# Nanobody designs against a Thermoprotei 4VR protein

The target is a 4-vinyl reductase 4VR domain-containing protein from Thermoprotei.

Target sequence: MSNPLSTDDISMELSRALRLWRSIAIKELELRVPPRVGGLGIGEVREGLGISSRPFFTKVFGSDNLTSIMRSVIKSLGRFGEGIKYLATYTSGYELGRRLVTSGIIRSLDDLPIAFVANGIGLVDVIKESLNRMVINIYECLSCYASKPVGKTMCWFEAGALRGVLESLYKNNKVKEKECWGLGYSFCSFIVEFE

Starting nanobody, numbered sequentially along the chain: DVQLVESGGGLVQPGGSLRLSCAYSGSFLLINSMDWYRQAPGKERELVAGIKHSVITQADSTNYADSVKGRFTISRDSAKNTVYLQMNSLKPEDTAVYYCNARVIIKLEEYNYWGQGTQVTVSS

Backbone model:
């Protein structure tokens, strides 16, 4: 029997989910190519093409309606061209990320994972942190979880949100998505470089 | 609709110990941190101890007021939805009403919720 979590267990459940997804991400990186590019998928997650409910959000909050809403908006923006779609989603993410910091919800990097869960963006995992560079994975990304591989990265909203948070906490930076469901992985990874 | 209920207060002699409990309840909440505050008669409410789970380090981070370091320990039991304050080597200066506080994040808003308090009295 699966129940929504109590008010306290969300951060602990998040920690458990991050460990599971990180182990999957590490295993996929050892394959040298994305697991779905070669045709074979990894379980039922790959077969949930398009609009699949994200497991953590469904378990913790009882539903994941935001995914279908966001994917519908992104799809509709594509009617105006890929450039407008990416600019609109990136800019929307950037503004949300800025506001999470300016509103006081995110006061330090340590608040980032909780704030992203609270806003339905995804499960943030800080993989590496050095003076001018960070590697951040996001699992169950709002933009791309369970999407069919399309030969390119897709998570412009999440990239914008990371940029907005990190620029507001620290300084100007560039965020580049490296791994993605759009490329056939089961996670998204972002390289952040500070100036 | 977060509810916090403190318990475990009482009368104790100097050098004694008490364990305070804060039971919390509610739905669809992300508790950012839990804190214990205290307020002595005629004084302002002051922070005693706080606890926050760091998702990045996957460990609890705690902080304490200087006046209680080494004597008080804050902890939590997520399975019981309870935060504890273990108070050892109690002094008359620790006499106060102790309050539990939860900081909860909902989207772009942060809310503070308070319990009604539990009395701790340290005297001979």
């Amino acid at each position: 029997m699966s129940n929504p979590l109590s008010t306290d267990d969300i951060s602990m459940e998040l920690s458990r989910a991050l460990r599971l997804w990180r182990s999957i991400a590490i295993k996929e990186l050892e394959l040298r190519v994305p697991p779905r590019v070669g045709g074979l998928g990894i379980g039922e997650v790959r077969e949930g093409l398009g609009i699949s409910s994200r497991p953590f959000f469904t378990k913790v909050f009882g539903s994941d309606n935001l995914t279908s809403i966001m994917r519908s908006v992104i799809k509709s923006l594509g009617r105006f061209g890929e450039g407008i779609k990416y600019l609109a989603t990136y800019t929307s993410g950037y503004e949300l990320g800025r506001r999470l910091v300016t509103s006081g919800i995110i006061r330090s990097l340590d608040d980032l994972p909780i704030a992203f869960v609270a806003n339905g963006i995804g499960l943030v995992d800080v993989i590496k942190e050095s003076l001018n560079r960070m590697v951040i994975n996001i699992y169950e990304c709002l933009s791309c979880y369970a999407s069919k591989p399309v030969g390119k990265t897709m998570c412009w909203f999440e990239a914008g949100a990371l940029r907005g948070v990190l620029e507001s906490l620290y300084k100007n930076n560039k965020v580049k998505e490296k791994e993605c469901w759009g490329l056939g992985y089961s996670f998204c990874s972002f390289i952040v470089e500070f100036e | 609709d977060v509810q916090l209920v403190e318990s475990g207060g009482g009368l104790v002699q100097p050098g004694g110990s008490l364990r305070l409990s804060c039971a919390y309840s509610g739905s669809f909440l992300l508790i950012n941190s839990m804190d214990w505050y205290r307020q002595a008669p005629g004084k302002e409410r002051e922070l005693v101890a706080g606890i926050k789970h760091s998702v990045i380090t996957q460990a609890d981070s705690t902080n304490y007021a200087d006046s209680v370091k080494g004597r008080f320990t804050i902890s939590r039991d997520s399975a019981k939805n309870t935060v504890y304050l273990q108070m050892n080597s109690l002094k008359p200066e620790d006499t106060a009403v102790y309050y539990c506080n939860a900081r909860v994040i909902i989207k772009l808003e942060e809310y503070n919720y308070w319990g009604q308090g539990t009395q701790v009295t340290v005297s001979s």

All structures and binding effects described here are computational predictions, not laboratory measurements.

## 1. Ser54→Arg and Ile56→Trp

In the binder's CDR2 loop, Ser54 hydrogen-bonds to target Asp110, and Ile56 contacts target Leu109, Pro113 and Val126. With both mutations the modelled interface improves, and they are carried forward. Arg54 forms a salt bridge with Asp110, while Trp56 extends its contacts to Asp110 and Asp125 and makes a backbone hydrogen bond with target Arg22. Either charge pairing or wider coverage could account for the gain.

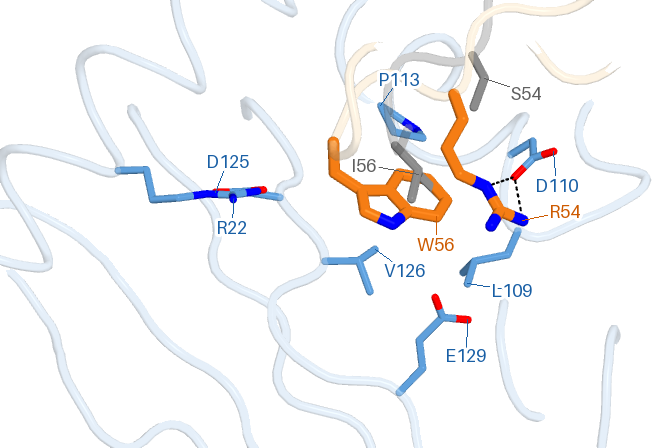
Ser54→Arg and Ile56→Trp near target Arg22, Leu109, Asp110 and Val126, with old side chains gray, new ones orange and target residues blue. Each close-up shows one of several predicted models, with close polar atoms joined by dashes; the discussion ignores those that don't recur across predictions.

## 2. Val55→Trp

Val55, also in CDR2, lies against target Leu14, Ser15, Leu18 and Pro113. Tryptophan here is predicted to boost binding, and this becomes the best design so far. The ring additionally reaches target Ser11 and Ile114, although the binder loses hydrogen bonds to Ser15 and Thr7. Fuller burial of this largely nonpolar surface between helices probably outweighs those losses.

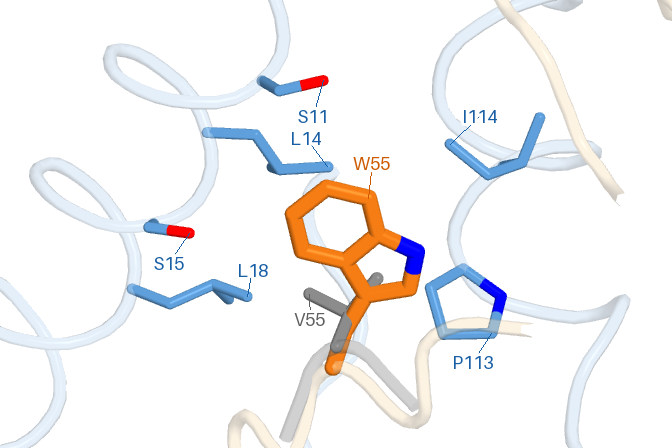
Val55→Trp among target Ser11, Leu14, Leu18, Pro113 and Ile114.

## 3. Arg54→Ile

Binder Arg54 is paired with target Asp110. The isoleucine design scores far below the best design so far and is discarded. Ile54 still touches Asp110 but offers neither a charge nor a hydrogen-bonding group, suggesting that this acidic site prefers a polar neighbour.

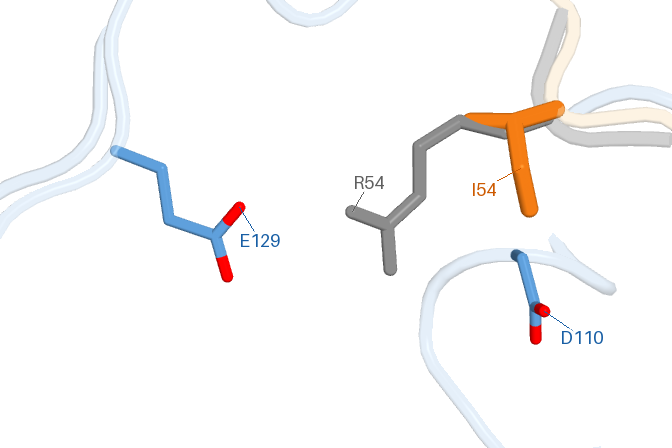
Arg54→Ile beside target Asp110 and Glu129.

## 4. Gly26→Ser

Gly26 in CDR1 only grazes target Thr7. With serine the modelled interface deteriorates sharply, so glycine stays. No reliable binding pose emerges. So faint a contact does not explain this, though the loop may need a backbone shape that glycine adopts easily.

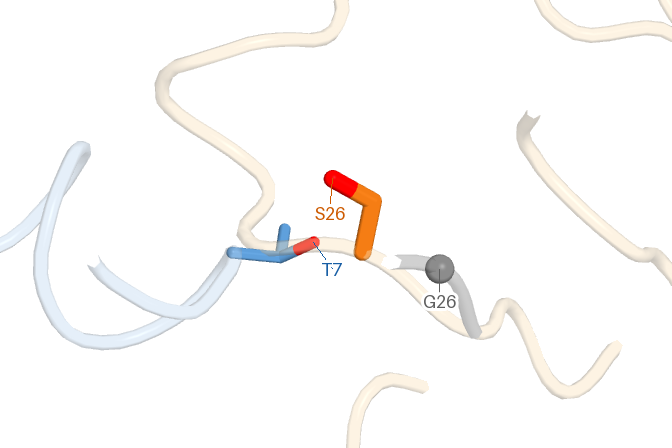
Gly26→Ser near target Thr7, with the variant overlaid on the earlier pose.

## 5. Ile31→Phe

Ile31, further along CDR1, also brushes target Thr7. Phenylalanine is predicted to diminish binding greatly and is not retained. The binder cannot be placed with confidence. The contacts give no clear cause, but the ring may disturb the loop's own packing.

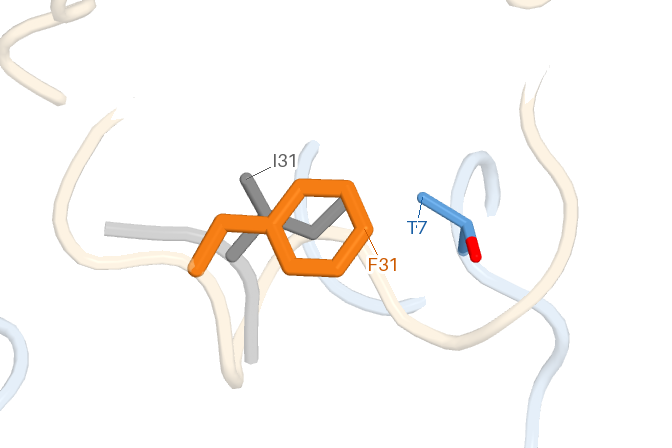
Ile31→Phe near target Thr7, with the variant overlaid on the earlier pose.

## 6. Trp55→Asp

Binder Trp55 covers target Ser11, Leu14, Leu18, Pro113 and Ile114. The aspartate design underperforms badly in silico, and tryptophan remains. The predicted pose is uncertain, plausibly because a short, charged side chain leaves this hydrophobic surface unfilled and is costly to bury.

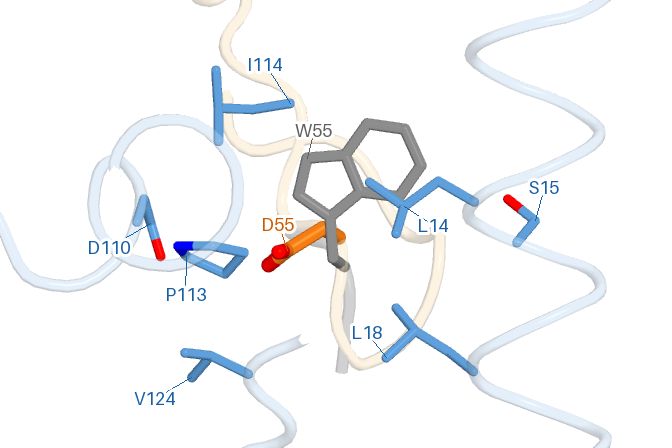
Trp55→Asp among target Leu14, Leu18, Pro113 and Ile114, overlaid on the earlier pose.

## 7. Leu108→Arg

Leu108 in CDR3 rests against target Leu100. Arginine scores far below the best design so far and is dropped. No dependable pose results, which suggests that this leucine pairing is a hydrophobic anchor poorly suited to a charged group.

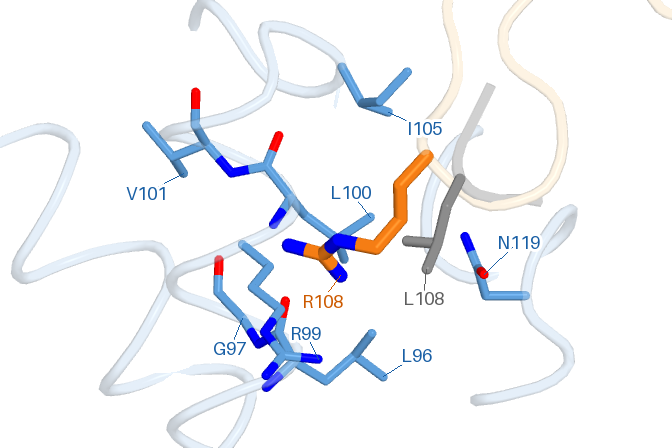
Leu108→Arg near target Leu96, Arg99 and Leu100, overlaid on the earlier pose.

## 8. Phe28→Trp and Leu29→Asp

In CDR1, Phe28 contacts target Pro4, Ile10 and Phe61, while Leu29 lightly touches target Thr7 and Ile10. The modelled interface deteriorates severely, and neither mutation is kept. The complex has no well-defined arrangement. Extra bulk at 28 or the new charge at 29 could be responsible.

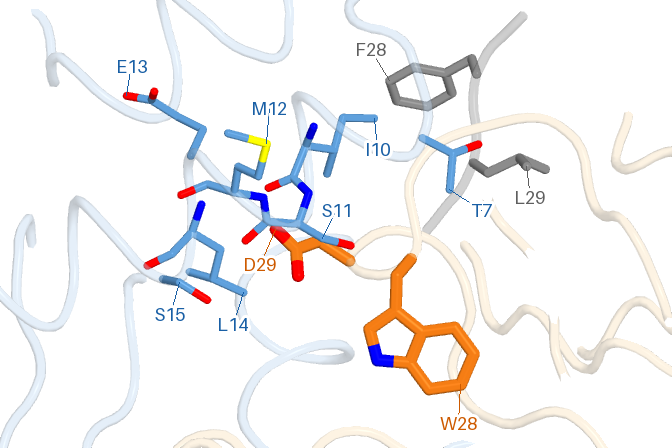
Phe28→Trp and Leu29→Asp near target Thr7, Ile10 and Ser11, overlaid on the earlier pose.

## 9. Leu29→Val and Lys107→Gln

Binder Leu29 sits at the edge of target Thr7 and Ile10, and Lys107 in CDR3 makes a backbone hydrogen bond with target Asn119. This design underperforms in silico and is set aside. Gln107 preserves that bond, and Val29 gains packing and a backbone hydrogen bond with Thr7, so the contacts do not account for the decline.

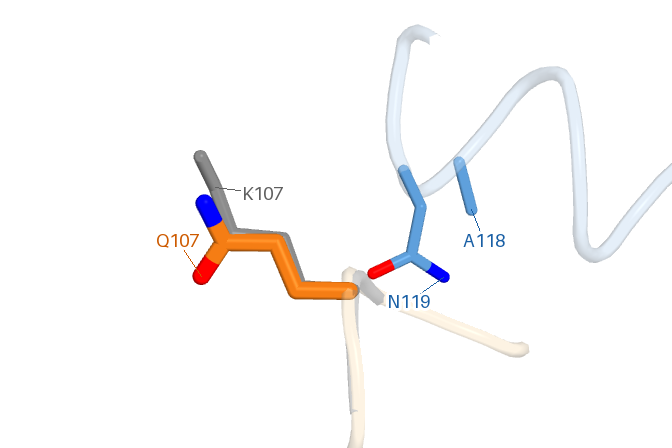
Lys107→Gln beside target Ala118 and Asn119.

## 10. Phe28→Ile and Trp56→Ile

Binder Phe28 touches target Pro4, Ile10 and Phe61. Trp56 contacts target Leu109, Asp110, Pro113 and Val126, with a backbone hydrogen bond to Arg22. The design scores about level with the best design so far, which stays in place.

Ile28 keeps only Phe61, and Ile56 keeps Leu109 and Asp110, forming a backbone hydrogen bond with the latter. Binder Leu29 now bonds backbone to backbone with target Ile10, but Arg54 loses its salt bridge. Gains and losses appear to cancel.

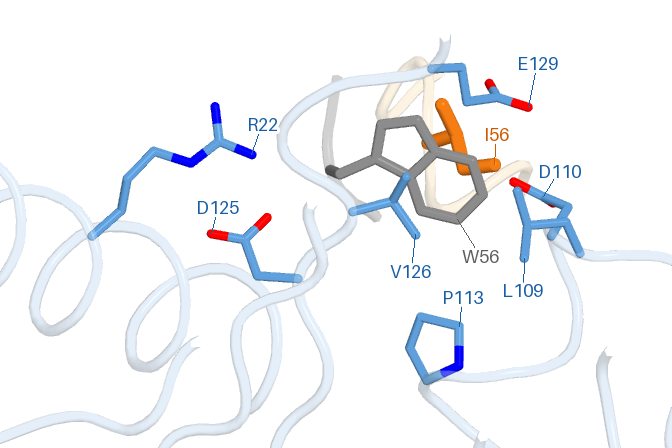
Trp56→Ile near target Arg22, Leu109, Asp110, Pro113 and Val126.

## 11. Leu30→Phe

Leu30 in CDR1 nestles against target Ile10, Ile114 and Ala118. Phenylalanine is predicted to diminish binding steeply and is rejected. The pose becomes unreliable. As both residues are hydrophobic, the likely problem is a ring too large or rigid for the site.

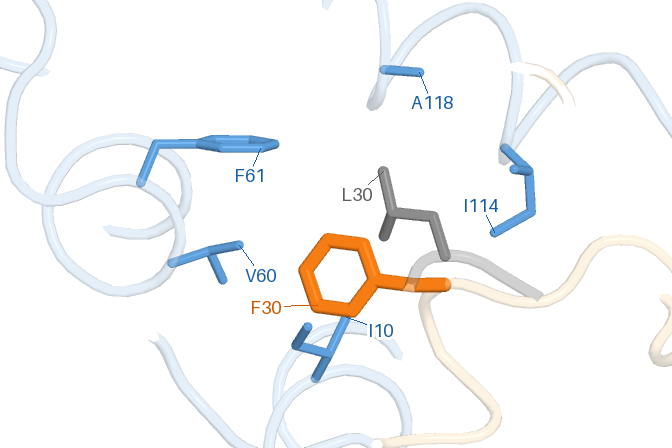
Leu30→Phe among target Ile10, Phe61, Ile114 and Ala118, overlaid on the earlier pose.

## 12. Arg103→Ala

Arg103 in CDR3 forms a salt bridge with target Asp111 and hydrogen-bonds to the backbone of target Gly104 and Ile105, while lying against the like-charged target Arg107. With alanine the modelled interface deteriorates, so arginine stays. Ala103 makes no persistent contact, and binder Trp55 and Ile105 both lose touch with target Ile114. The arginine's polar bonds seem to outweigh any repulsion.

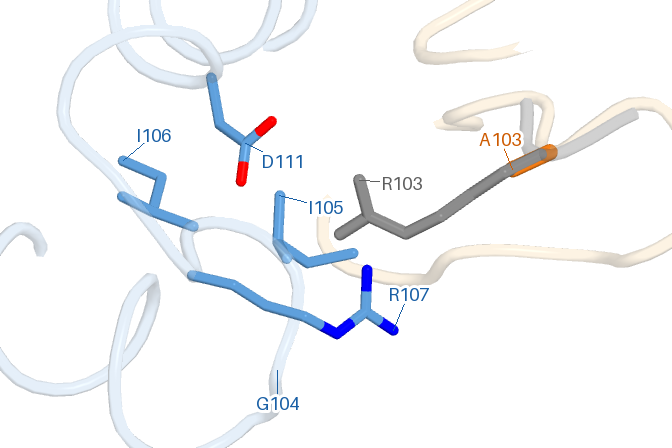
Arg103→Ala near target Gly104, Ile105, Arg107 and Asp111.

## 13. Leu29→Met and Arg103→Glu

Binder Leu29 has only marginal contact with target Thr7 and Ile10, whereas Arg103 engages target Asp111 and the backbone of Gly104 and Ile105. The pair scores far below the best design so far and is discarded. No trustworthy pose is found. Glutamate might attract target Arg107, but it would repel Asp111 and cannot donate hydrogen bonds to backbone carbonyls. Met29 may also contribute.

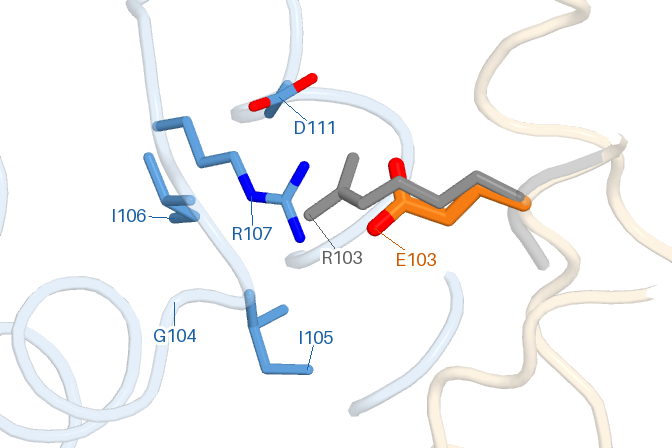
Arg103→Glu near target Gly104, Ile105, Arg107 and Asp111, overlaid on the earlier pose.

## 14. Lys52→Arg and Trp56→Val

In CDR2, Lys52 forms a salt bridge with target Asp111, and Trp56 spans target Leu109, Asp110, Pro113 and Val126. Together the mutations are predicted to diminish binding, and neither is kept. Arg52 retains the bridge, but Val56 reaches only Leu109 and Asp110, and binder Gln58 loses its hydrogen bonds to target Ser15 and Arg19. A less complete CDR2 fit is a plausible cause, though it cannot be assigned to either mutation.

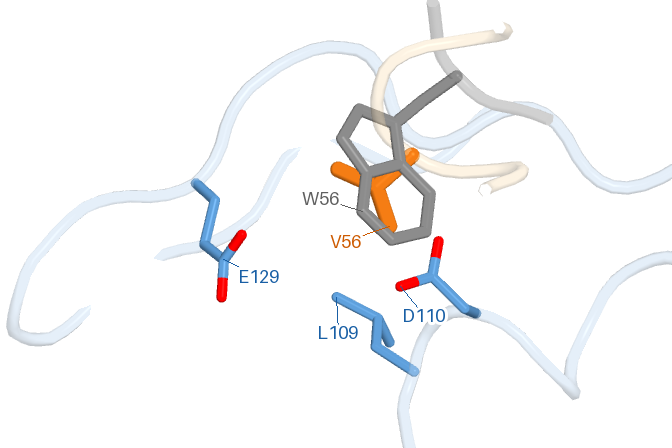
Trp56→Val near target Leu109, Asp110 and Glu129, with the old binder overlaid on the new pose.

## 15. Lys52→Arg and Gln58→Gly

Binder Lys52 pairs with target Asp111, while Gln58 in CDR2 hydrogen-bonds to target Arg19 and the backbone of Ser15. The design underperforms in silico and is not carried forward. Arg52 keeps the salt bridge and also touches Asp110, but Gly58 has no lasting contact. Losing the glutamine's bonds may matter, although Arg52 is common to this decline and the previous one.

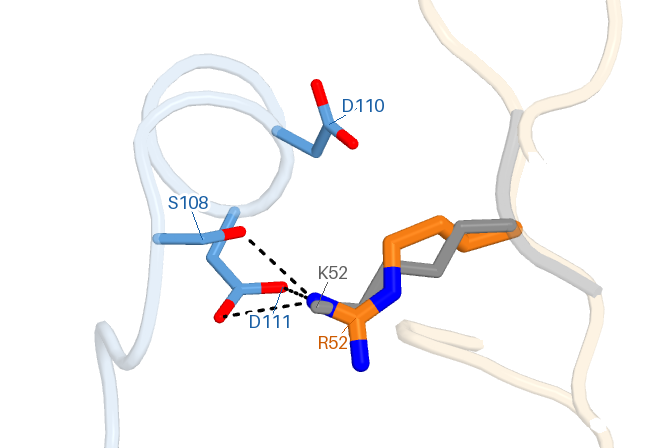
Lys52→Arg beside target Ser108, Asp110 and Asp111.

## 16. Phe28→Val and Trp56→Ile

Binder Phe28 meets target Pro4, Ile10 and Phe61, and Trp56 meets target Arg22, Leu109, Asp110, Pro113 and Val126. This combination outperforms the best design so far in silico and replaces it.

Val28 contacts target Val60 and Phe61. Ile56 touches Leu109, Asp110 and Val126, with a backbone hydrogen bond to Asp110. Binder Leu29 gains contact with target Asp8 and a backbone bond with Ile10, while Arg54 loses its salt bridge. Design 10 differs only in having Ile28, so valine is the better of the two here, perhaps because its smaller size lets CDR1 settle against the target.

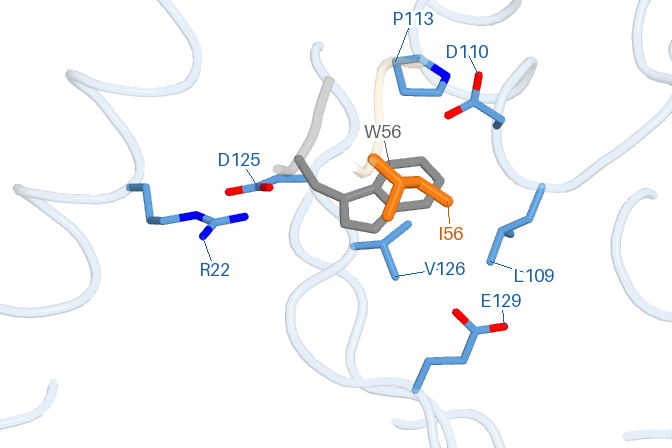
Trp56→Ile near target Leu109, Asp110, Pro113 and Val126.

## 17. Leu30→Ile

Binder Leu30 now contacts target Ile10, Ile114, Val117 and Ala118. With isoleucine the modelled interface improves, and the mutation is carried forward. Ile30 retains these partners and adds target Phe61, while binder Asn32 and Trp55 gain contact with Ile114. Shifting the branch point without adding bulk probably gives a closer fit.

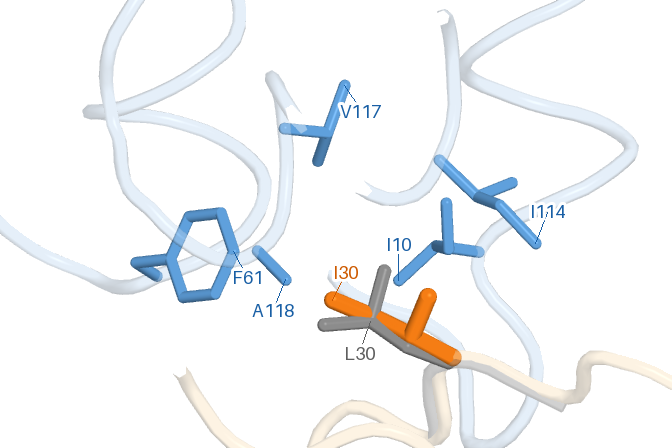
Leu30→Ile among target Ile10, Phe61, Ile114, Val117 and Ala118.

## 18. Gly26→Pro and Ile31→Phe

In CDR1, Gly26 skims target Asp8, and Ile31 lightly touches target Asp9 and Ile114. The design scores far below the best design so far and is dropped. Pro26 only grazes target residues 6 to 8, Phe31 makes no stable contact, and binder Leu29 loses its backbone bonds with Asp8 and Ile10. A distorted loop is a likely cause, consistent with designs 4 and 5, though the two effects cannot be separated here.

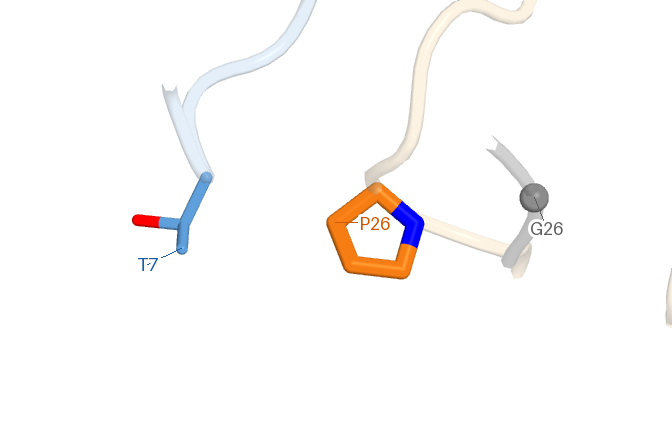
Gly26→Pro near target Thr7, with the old binder overlaid on the new pose.

## The final design

Design 17 is the best overall, scoring far above the start with a confidently predicted interface. It carries Phe28→Val, Leu30→Ile, Ser54→Arg and Val55→Trp, with position 56 back at isoleucine.

Final sequence: DVQLVESGGGLVQPGGSLRLSCAYSGSVLIINSMDWYRQAPGKERELVAGIKHRWITQADSTNYADSVKGRFTISRDSAKNTVYLQMNSLKPEDTAVYYCNARVIIKLEEYNYWGQGTQVTVSS

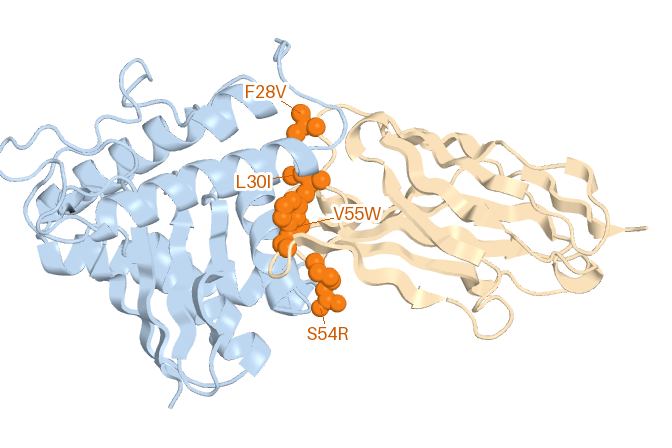
The final complex, with the target pale blue, the binder pale orange and side chains that differ from the start as orange spheres.

## What the predictions favor

The predictions favor hydrophobic side chains sized to each site. Binder position 55 suits tryptophan, covering target Leu14, Leu18, Pro113 and Ile114. Position 30 suits isoleucine against target Ile10, Phe61, Ile114, Val117 and Ala118. Val28 with Ile56, and Leu108 against target Leu100, complete this packing.

Near the target's acidic Asp110 and Asp111, the models favor keeping binder Lys52, Arg103 and a polar residue at 54, although the final Arg54 touches Asp110 without a salt bridge. They also favor keeping Gly26 and Ile31, which may shape CDR1 so that the Leu29 backbone can pair with target Asp8 and Ile10.

The changes predicted to be worth avoiding are aspartate at 55, arginine at 108, phenylalanine at 30 or 31, isoleucine at 54, and replacement of Gly26 or Arg103.